Client: Which surface of the target does this nanobody cover? The target is a glutaredoxin family protein from Cyanophyceae.

Target: MKLILYTKPGCHLCEGLQEKLEQIQNDPESSCKFDLELRDITTREEWFLAYEYEVPVLFAAEETTTNGSKRQAEKPIPRPSPRIGVKKLEQMLQQYL

Starting nanobody: QVQLVESGGGLVQAGGSLRLSCAASGSLSSIYKMGWYRQAPGKQRELVAVIKSDGSTKYADSVEGRSTISSDNAKNTVYLQLSSLKPEDTAVYYCNALERLTEDYPEFEPYWGQGTQVTVSS

Backbone model:
């Protein structure tokens, strides 16, 4: 599974969520196995226009094939509370494995 | 192939109102978001108001309470009603549309209008 995190420089809420995701990713006892892709919205106009006032935005992604092209099927993950604990975040993510 | 055409700009006195409209011509498959940005001379382009396909809206603080964005989705048209206009609202107003290219992947194509001048005299 892949998680996609839309972020921008200077976004403290984005940094906090990223740190917790990295703790889960690096925990050898965690059943949540995922790759984390960071998307800086300032590097693409379409991401910036979509998410400037919404970051952090989190998706769970699976690769699919559509019309002979590989595409990622992406499911939005509700934005967790900024105060969510790492264990609770891990439990929430398990719904998307 | 998609063109956004703004109208409704012009010169108005402070305290007045304007209604801007933006129509998308050409083929758009699915609009994720449409809205209005503005740019005053020497300043960066800034958000004014946006409306998403689910009907949710966002307004810049500077216009909240005195602006209303609405859409006619059958015509791919967005409207911005501005009231209680102030000289600091003087700017070129740009329509933006963000087309969603797929349903299950956040792939977007942005389109911009040429801009319409709004000038608010004191």
């Amino acid at each position: 599974m892949k998680l996609i995190l839309y972020t921008k420089p200077g976004c403290h809420l984005c940094e906090g969520l990223q740190e917790k995701l990295e703790q889960i990713q690096n925990d050898p006892e965690s059943s949540c196995k995922f790759d984390l892709e960071l998307r800086d919205i300032t590097t693409r106009e379409e991401w910036f226009l979509a998410y400037e006032y919404e970051v952090p935005v989190l998706f769970a992604a699976e690769e699919t094939t559509t019309n002979g092209s590989k595409r990622q099927a992406e499911k939005p993950i509700p934005r967790p509370s900024p105060r969510i604990g790492v264990k609770k975040l891990e439990q929430m993510l398990q719904q998307y494995l | 192939q998609v063109q956004l055409v703004e109208s409704g700009g012009g010169l108005v006195q402070a305290g007045g109102s304007l209604r801007l409209s933006c129509a998308a011509s050409g083929s758009l498959s699915s609009i994720y978001k449409m809205g209005w940005y503005r740019q005053a001379p020497g300043k960066q382009r800034e958000l004014v108001a946006v409306i998403k396909s689910d009907g949710s809206t966002k307004y810049a603080d500077s216009v909240e309470g005195r602006s209303t964005i609405s859409s006619d989705n059958a015509k791919n048209t967005v409207y911005l009603q501005l009231s209680s206009l102030k000289p600091e609202d003087t700017a070129v107003y740009y329509c933006n549309a963000l087309e969603r290219l797929t349903e299950d992947y956040p792939e977007f194509e942005p389109y911009w209008g040429q801009g319409t001048q709004v000038t608010v005299s004191s």

Consultant: It covers a helix bearing E45, E46, L49, A50 and Y51, the adjoining loop at Y53 and E54, and a strand around Q72 and E74. Numbering is sequential along each chain, with no antibody scheme. Every structure and effect on binding here is computed, not measured.

The binder's Y32 and K33 in CDR1 meet the helix, as do N96, L98 and F108 in CDR3 and the framework's Y37, R45 and W112. Its L47, K52 and K58 meet the loop, while D104, Y105 and P106 in CDR3 reach the strand. Each step edits the best design so far, the incumbent.

Client: What does Y105S/P106V do?

Consultant: Predicted binding is unchanged, so the starting design stays. The tyrosine rests against target Q72 and the proline against target E74. Their replacements cannot be placed reliably, so contacts don't explain the tolerance.

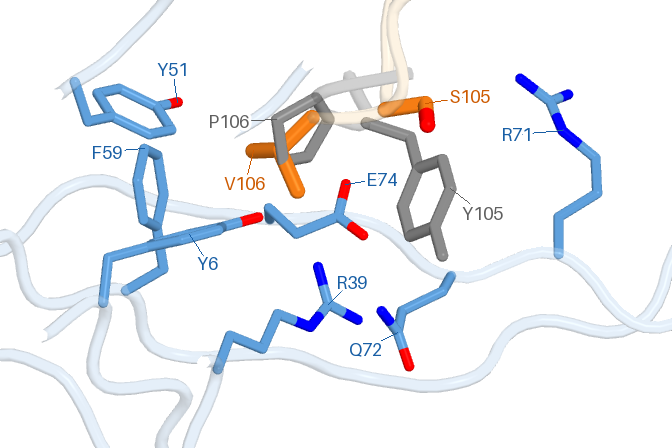
Y105S/P106V near target Q72 and E74, with old side chains gray, new ones orange and target residues blue. Only one of the repeated predictions is pictured each time, with dashes for its possible hydrogen bonds; a bond that most other predictions lack is treated as absent in the text.

Client: And Y32F/L98R/Y105F?

Consultant: The predicted effect is negative. Both tyrosines lose a hydroxyl, and a long, charged arginine replaces the leucine lying against target E46, L49 and A50. That partly nonpolar patch may resist charge, but the pose is uncertain and no edit is isolated.

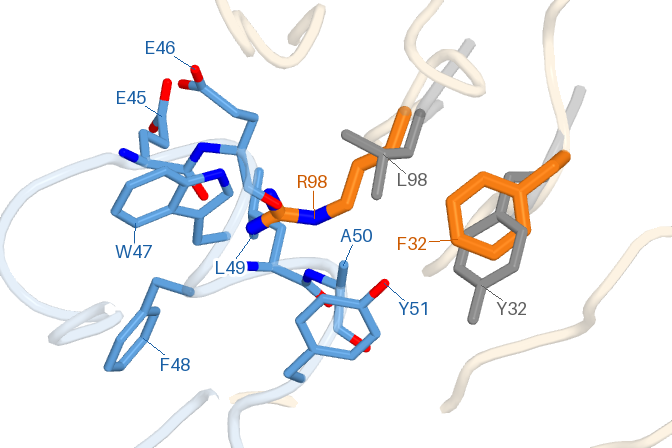
Y32F and L98R overlaid on the earlier pose, near target E46, L49 and A50.

Client: How about T102S/D104E?

Consultant: It is predicted to be harmless, but isn't kept. Position 102 has no steady contact either way, and 104 retains its backbone hydrogen bond to target E74, which needs no particular side chain. Elsewhere, binder R45 loses its salt bridge to target E45.

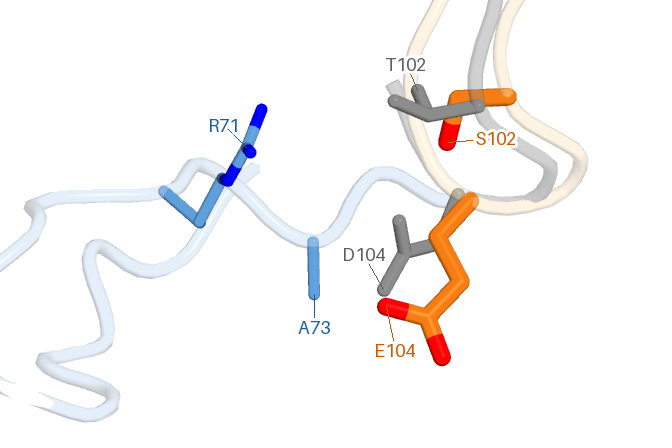
T102S/D104E with target R71 and A73.

Client: What comes of L98I/Y105L/E107L?

Consultant: This step is predicted to diminish binding. It reshapes the helix contact at 98, removes the ring beside target Q72, and drops a charge at 107, which has no steady partner. Without a dependable pose, the cause stays open.

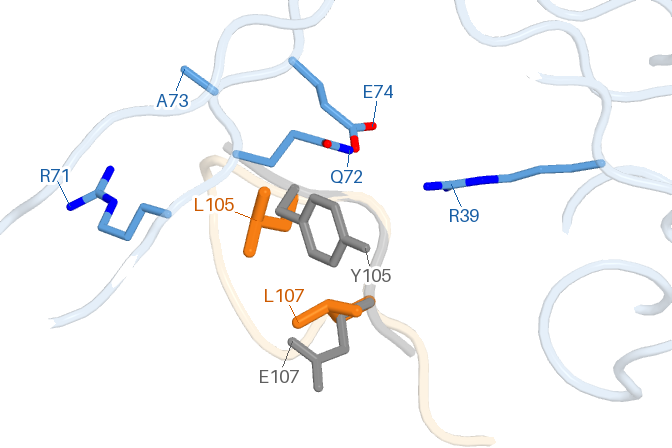
Y105L and E107L with target R71, Q72 and E74.

Client: And T102S/Y105N?

Consultant: Predicted binding is improved, and both edits enter the incumbent. Where tyrosine leans on target Q72, asparagine hydrogen-bonds to that residue's backbone and touches target E74. Binder P106 gains target F59, while binder F108 loses target E46. A small amide plausibly suits exposed strand backbone, though its contribution isn't separated from that of S102, which still lacks a steady contact.

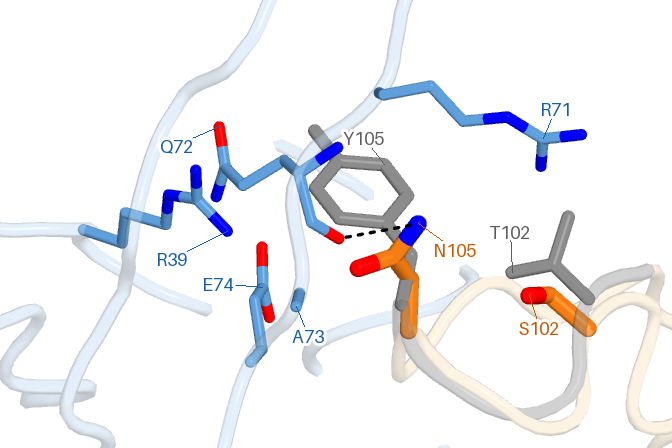
T102S/Y105N with target Q72, A73 and E74.

Client: What does K52H/P106F/P110H do to that incumbent?

Consultant: Predicted binding is sharply reduced. In the incumbent, K52 forms a salt bridge with target E54, P106 sits against target F59 and E74, and P110 touches target L49. Losing a charge pair and two loop-stiffening prolines could all matter, but the new arrangement is unresolved.

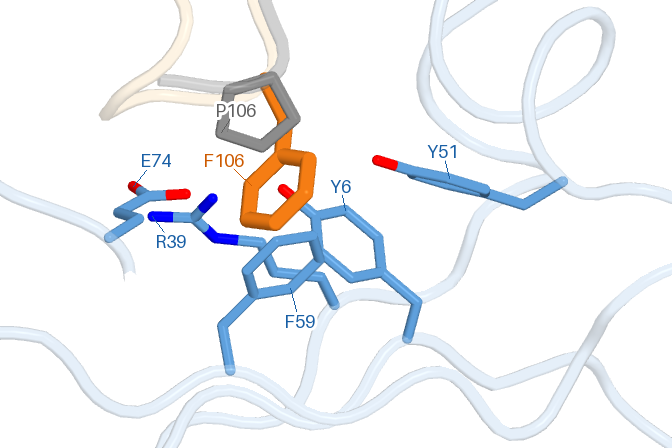
P106F overlaid on the earlier pose, near target Y51, F59 and E74.

Client: What about L98D alone?

Consultant: It is predicted to be very harmful. Leucine covers target L49 and A50, both nonpolar. No trustworthy pose emerges, but aspartate probably gives up that hydrophobic contact and brings a negative charge near target E46.

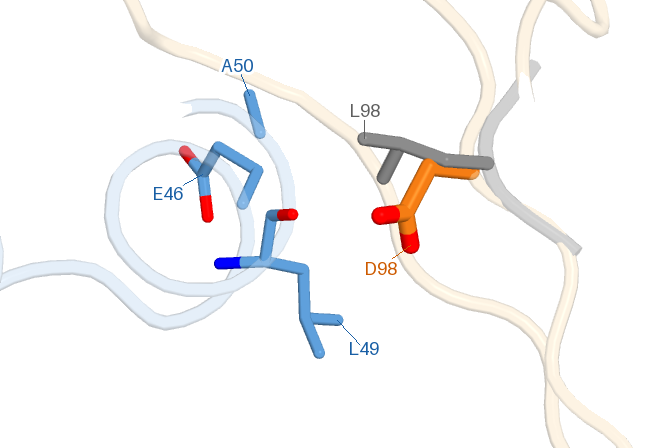
L98D overlaid on the earlier pose, beside target E46, L49 and A50.

Client: And D104E/N105S?

Consultant: The predicted effect is neutral, and the incumbent stands. Serine still touches target E74 but loses the hydrogen bond to target Q72. Glutamate keeps the backbone bond to target E74 and adds a salt bridge to target R71, perhaps offsetting that loss.

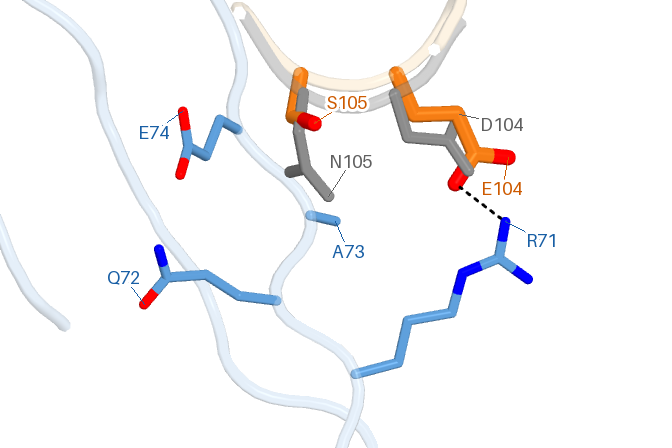
D104E/N105S with target R71, Q72 and E74.

Client: What does N105S do by itself?

Consultant: Predicted binding is reduced. The pose is uncertain, but serine may be too short to reach the backbone of target Q72 as asparagine does. That fits the idea that E104 compensates in the previous step.

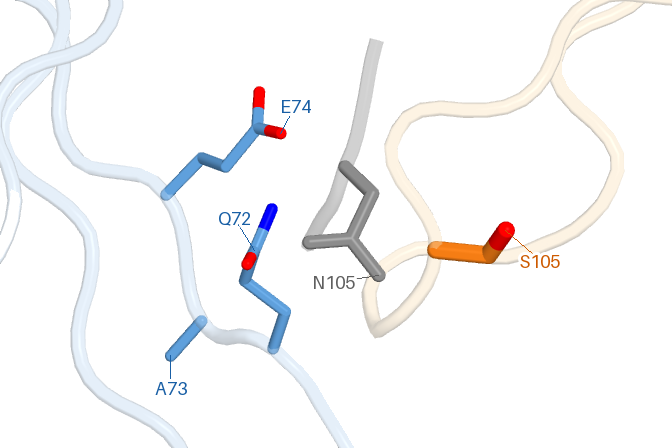
N105S beside target Q72, A73 and E74.

Client: How does K52Y/N96E fare?

Consultant: The predicted effect is strongly negative. Tyrosine cannot replace lysine's salt bridge to target E54, and glutamate puts a charge where asparagine meets target L49. Either could be costly, and there is no reliable structure to decide between them.

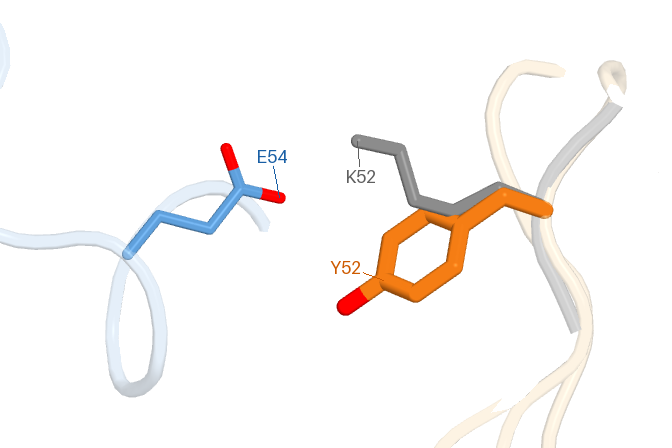
K52Y overlaid on the earlier pose, beside target E54.

Client: And D104E by itself?

Consultant: Predicted binding is unchanged, so the edit isn't adopted. The longer side chain forms a salt bridge with target R71, while the backbone bond to target E74 disappears. It looks like an even trade.

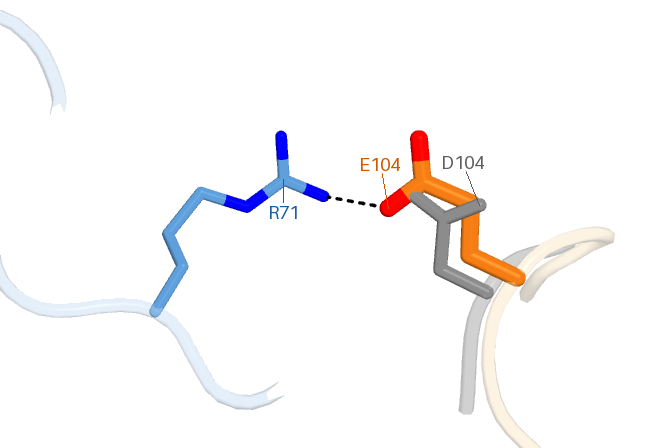
D104E beside target R71.

Client: What about N96G/D104P?

Consultant: The pair is predicted to diminish binding greatly. Glycine removes the side chain touching target L49. Proline constrains the backbone and lacks an amide hydrogen, which might disturb the pairing with target E74, although the variant can't be positioned with confidence.

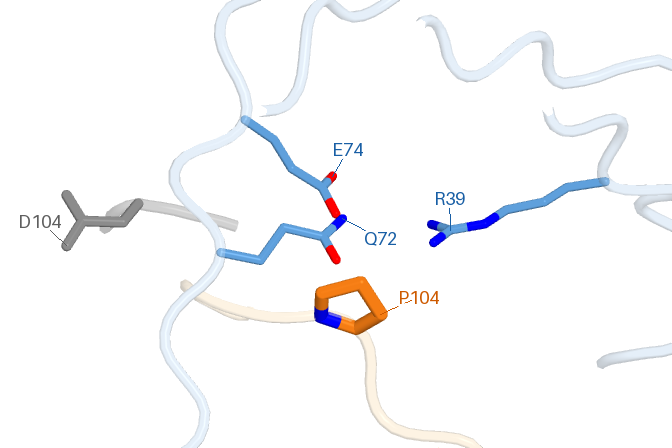
D104P overlaid on the earlier pose, near target Q72 and E74.

Client: And K33L/N105S?

Consultant: This is predicted to be harmful. The incumbent's K33 hydrogen-bonds to the backbone of target L49, which a leucine side chain cannot do. But the new contacts are unknown, and N105S is unfavorable alone, so K33L can't be assigned the blame.

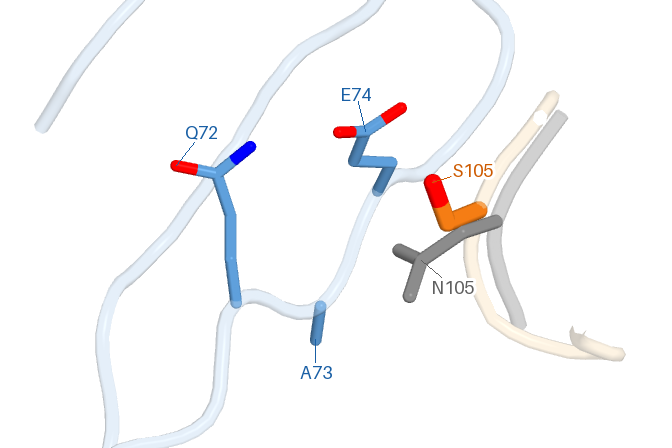
N105S with target Q72, A73 and E74.

Client: What follows from Y32D/K58L/L98F?

Consultant: Predicted binding is much reduced. The original residues touch target A50, Y53, and L49 with A50, respectively. An added acid near an acidic surface, or a bulky ring at 98, may fit poorly, but no firm pose supports either explanation.

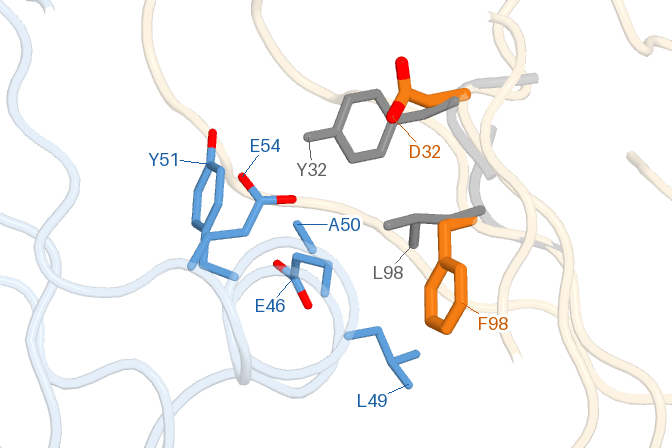
Y32D and L98F overlaid on the earlier pose, near target L49, A50 and E54.

Client: How about N96W/N105D?

Consultant: Its predicted effect is negative. Tryptophan might crowd target L49, and aspartate lacks the amide that can donate a hydrogen bond to the backbone of target Q72. Both are inferences, since the variant's placement is unsettled.

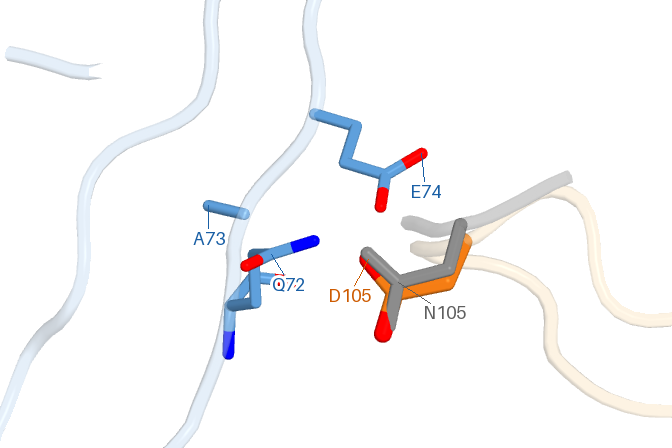
N105D beside target Q72, A73 and E74.

Client: And D104E/F108I/E109R?

Consultant: This step is predicted to boost binding greatly, and all three edits are carried forward. Phenylalanine at 108 touches target A50 and Y51, whereas isoleucine touches target E46 and Y51. Position 109 has no steady contact before or after.

The contacts along the strand also shift. Binder E103 takes over the backbone bond to target E74, leaving E104 only grazing the target, and binder R100 gains a salt bridge to target E74 and contact with target F59. Binder N96 loses its close contact with target L49, and binder N105 its hold on target Q72 and E74. The gain may come from CDR3 settling differently, with no single edit shown to be responsible.

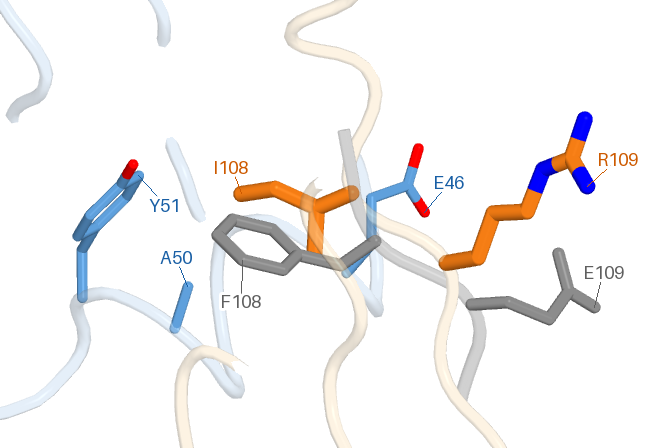
F108I and E109R with target E46, A50 and Y51.

Client: What does Y32F do here?

Consultant: It is predicted to be very helpful, and joins the incumbent. By now the tyrosine touches target A50 and Y51 and hydrogen-bonds to target E54, while phenylalanine keeps only the A50 contact. Those losses don't explain the gain. Possibly the hydroxyl costs more to strip of water than its bond repays.

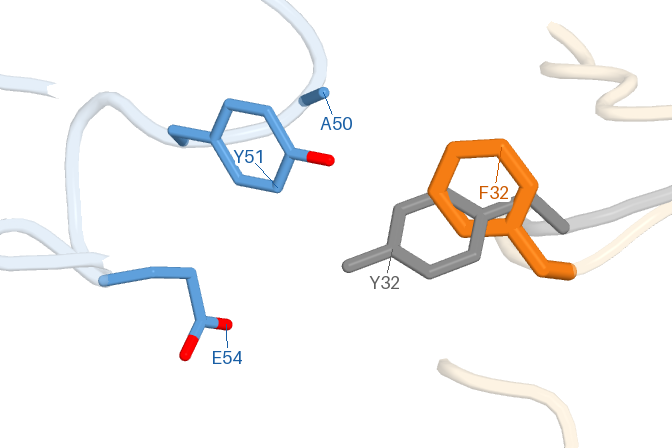
Y32F beside target A50, Y51 and E54.

Client: And N96I/I108W?

Consultant: Predicted binding is severely reduced. N96 only brushes target L49, while I108 fits against target E46 and Y51. Tryptophan may be too large there, or branching at 96 may be awkward; the pose is too uncertain to say.

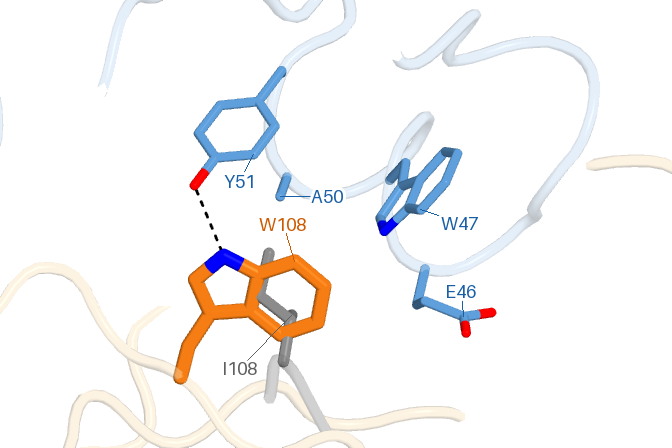
I108W overlaid on the earlier pose, near target E46, A50 and Y51.

Client: Which design comes out best?

Consultant: The one carrying Y32F/T102S/D104E/Y105N/F108I/E109R. Its predicted binding is greatly improved over the start, and its interface is modelled with confidence.

Final nanobody: QVQLVESGGGLVQAGGSLRLSCAASGSLSSIFKMGWYRQAPGKQRELVAVIKSDGSTKYADSVEGRSTISSDNAKNTVYLQLSSLKPEDTAVYYCNALERLSEENPEIRPYWGQGTQVTVSS

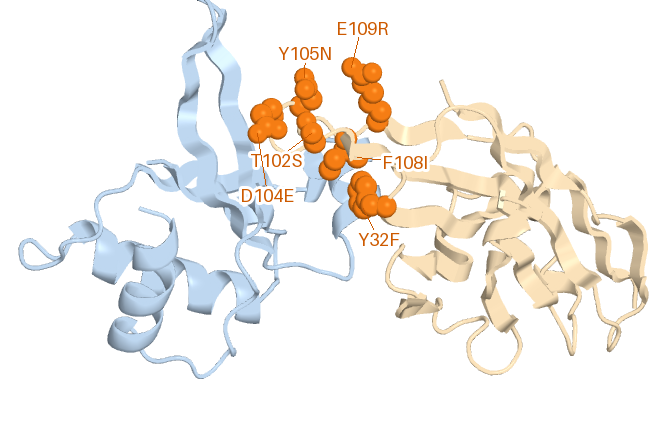
The final complex, with the target pale blue, the binder pale orange and side chains that differ from the start as orange spheres.

Client: So what does this target want from a binder?

Consultant: The predictions favor nonpolar cover for the helix: binder L98 over target L49 and A50, phenylalanine rather than tyrosine at 32, and I108 against target E46 and Y51. Binder Y37 and W112 also meet target L49, and binder P110 meets target E46. Around that patch, the favored design keeps K33 for hydrogen bonds to the helix backbone, R45 and K52 for salt bridges to target E45 and E54, and L47 and K58 against target Y53.

At the strand, the predictions favor backbone pairing with target E74, finally supplied by binder E103, with P106 alongside. Asparagine is preferred to serine at 105 as a lone edit, and ends up hydrogen-bonded to target R71. Either acid is tolerated at 104.

The clearest thing to avoid is aspartate at 98, and every variant replacing that leucine is predicted to bind less well. Replacing K52 or N96, or putting proline at 104 or tryptophan at 108, also looks unfavorable, though that evidence comes only from combined edits.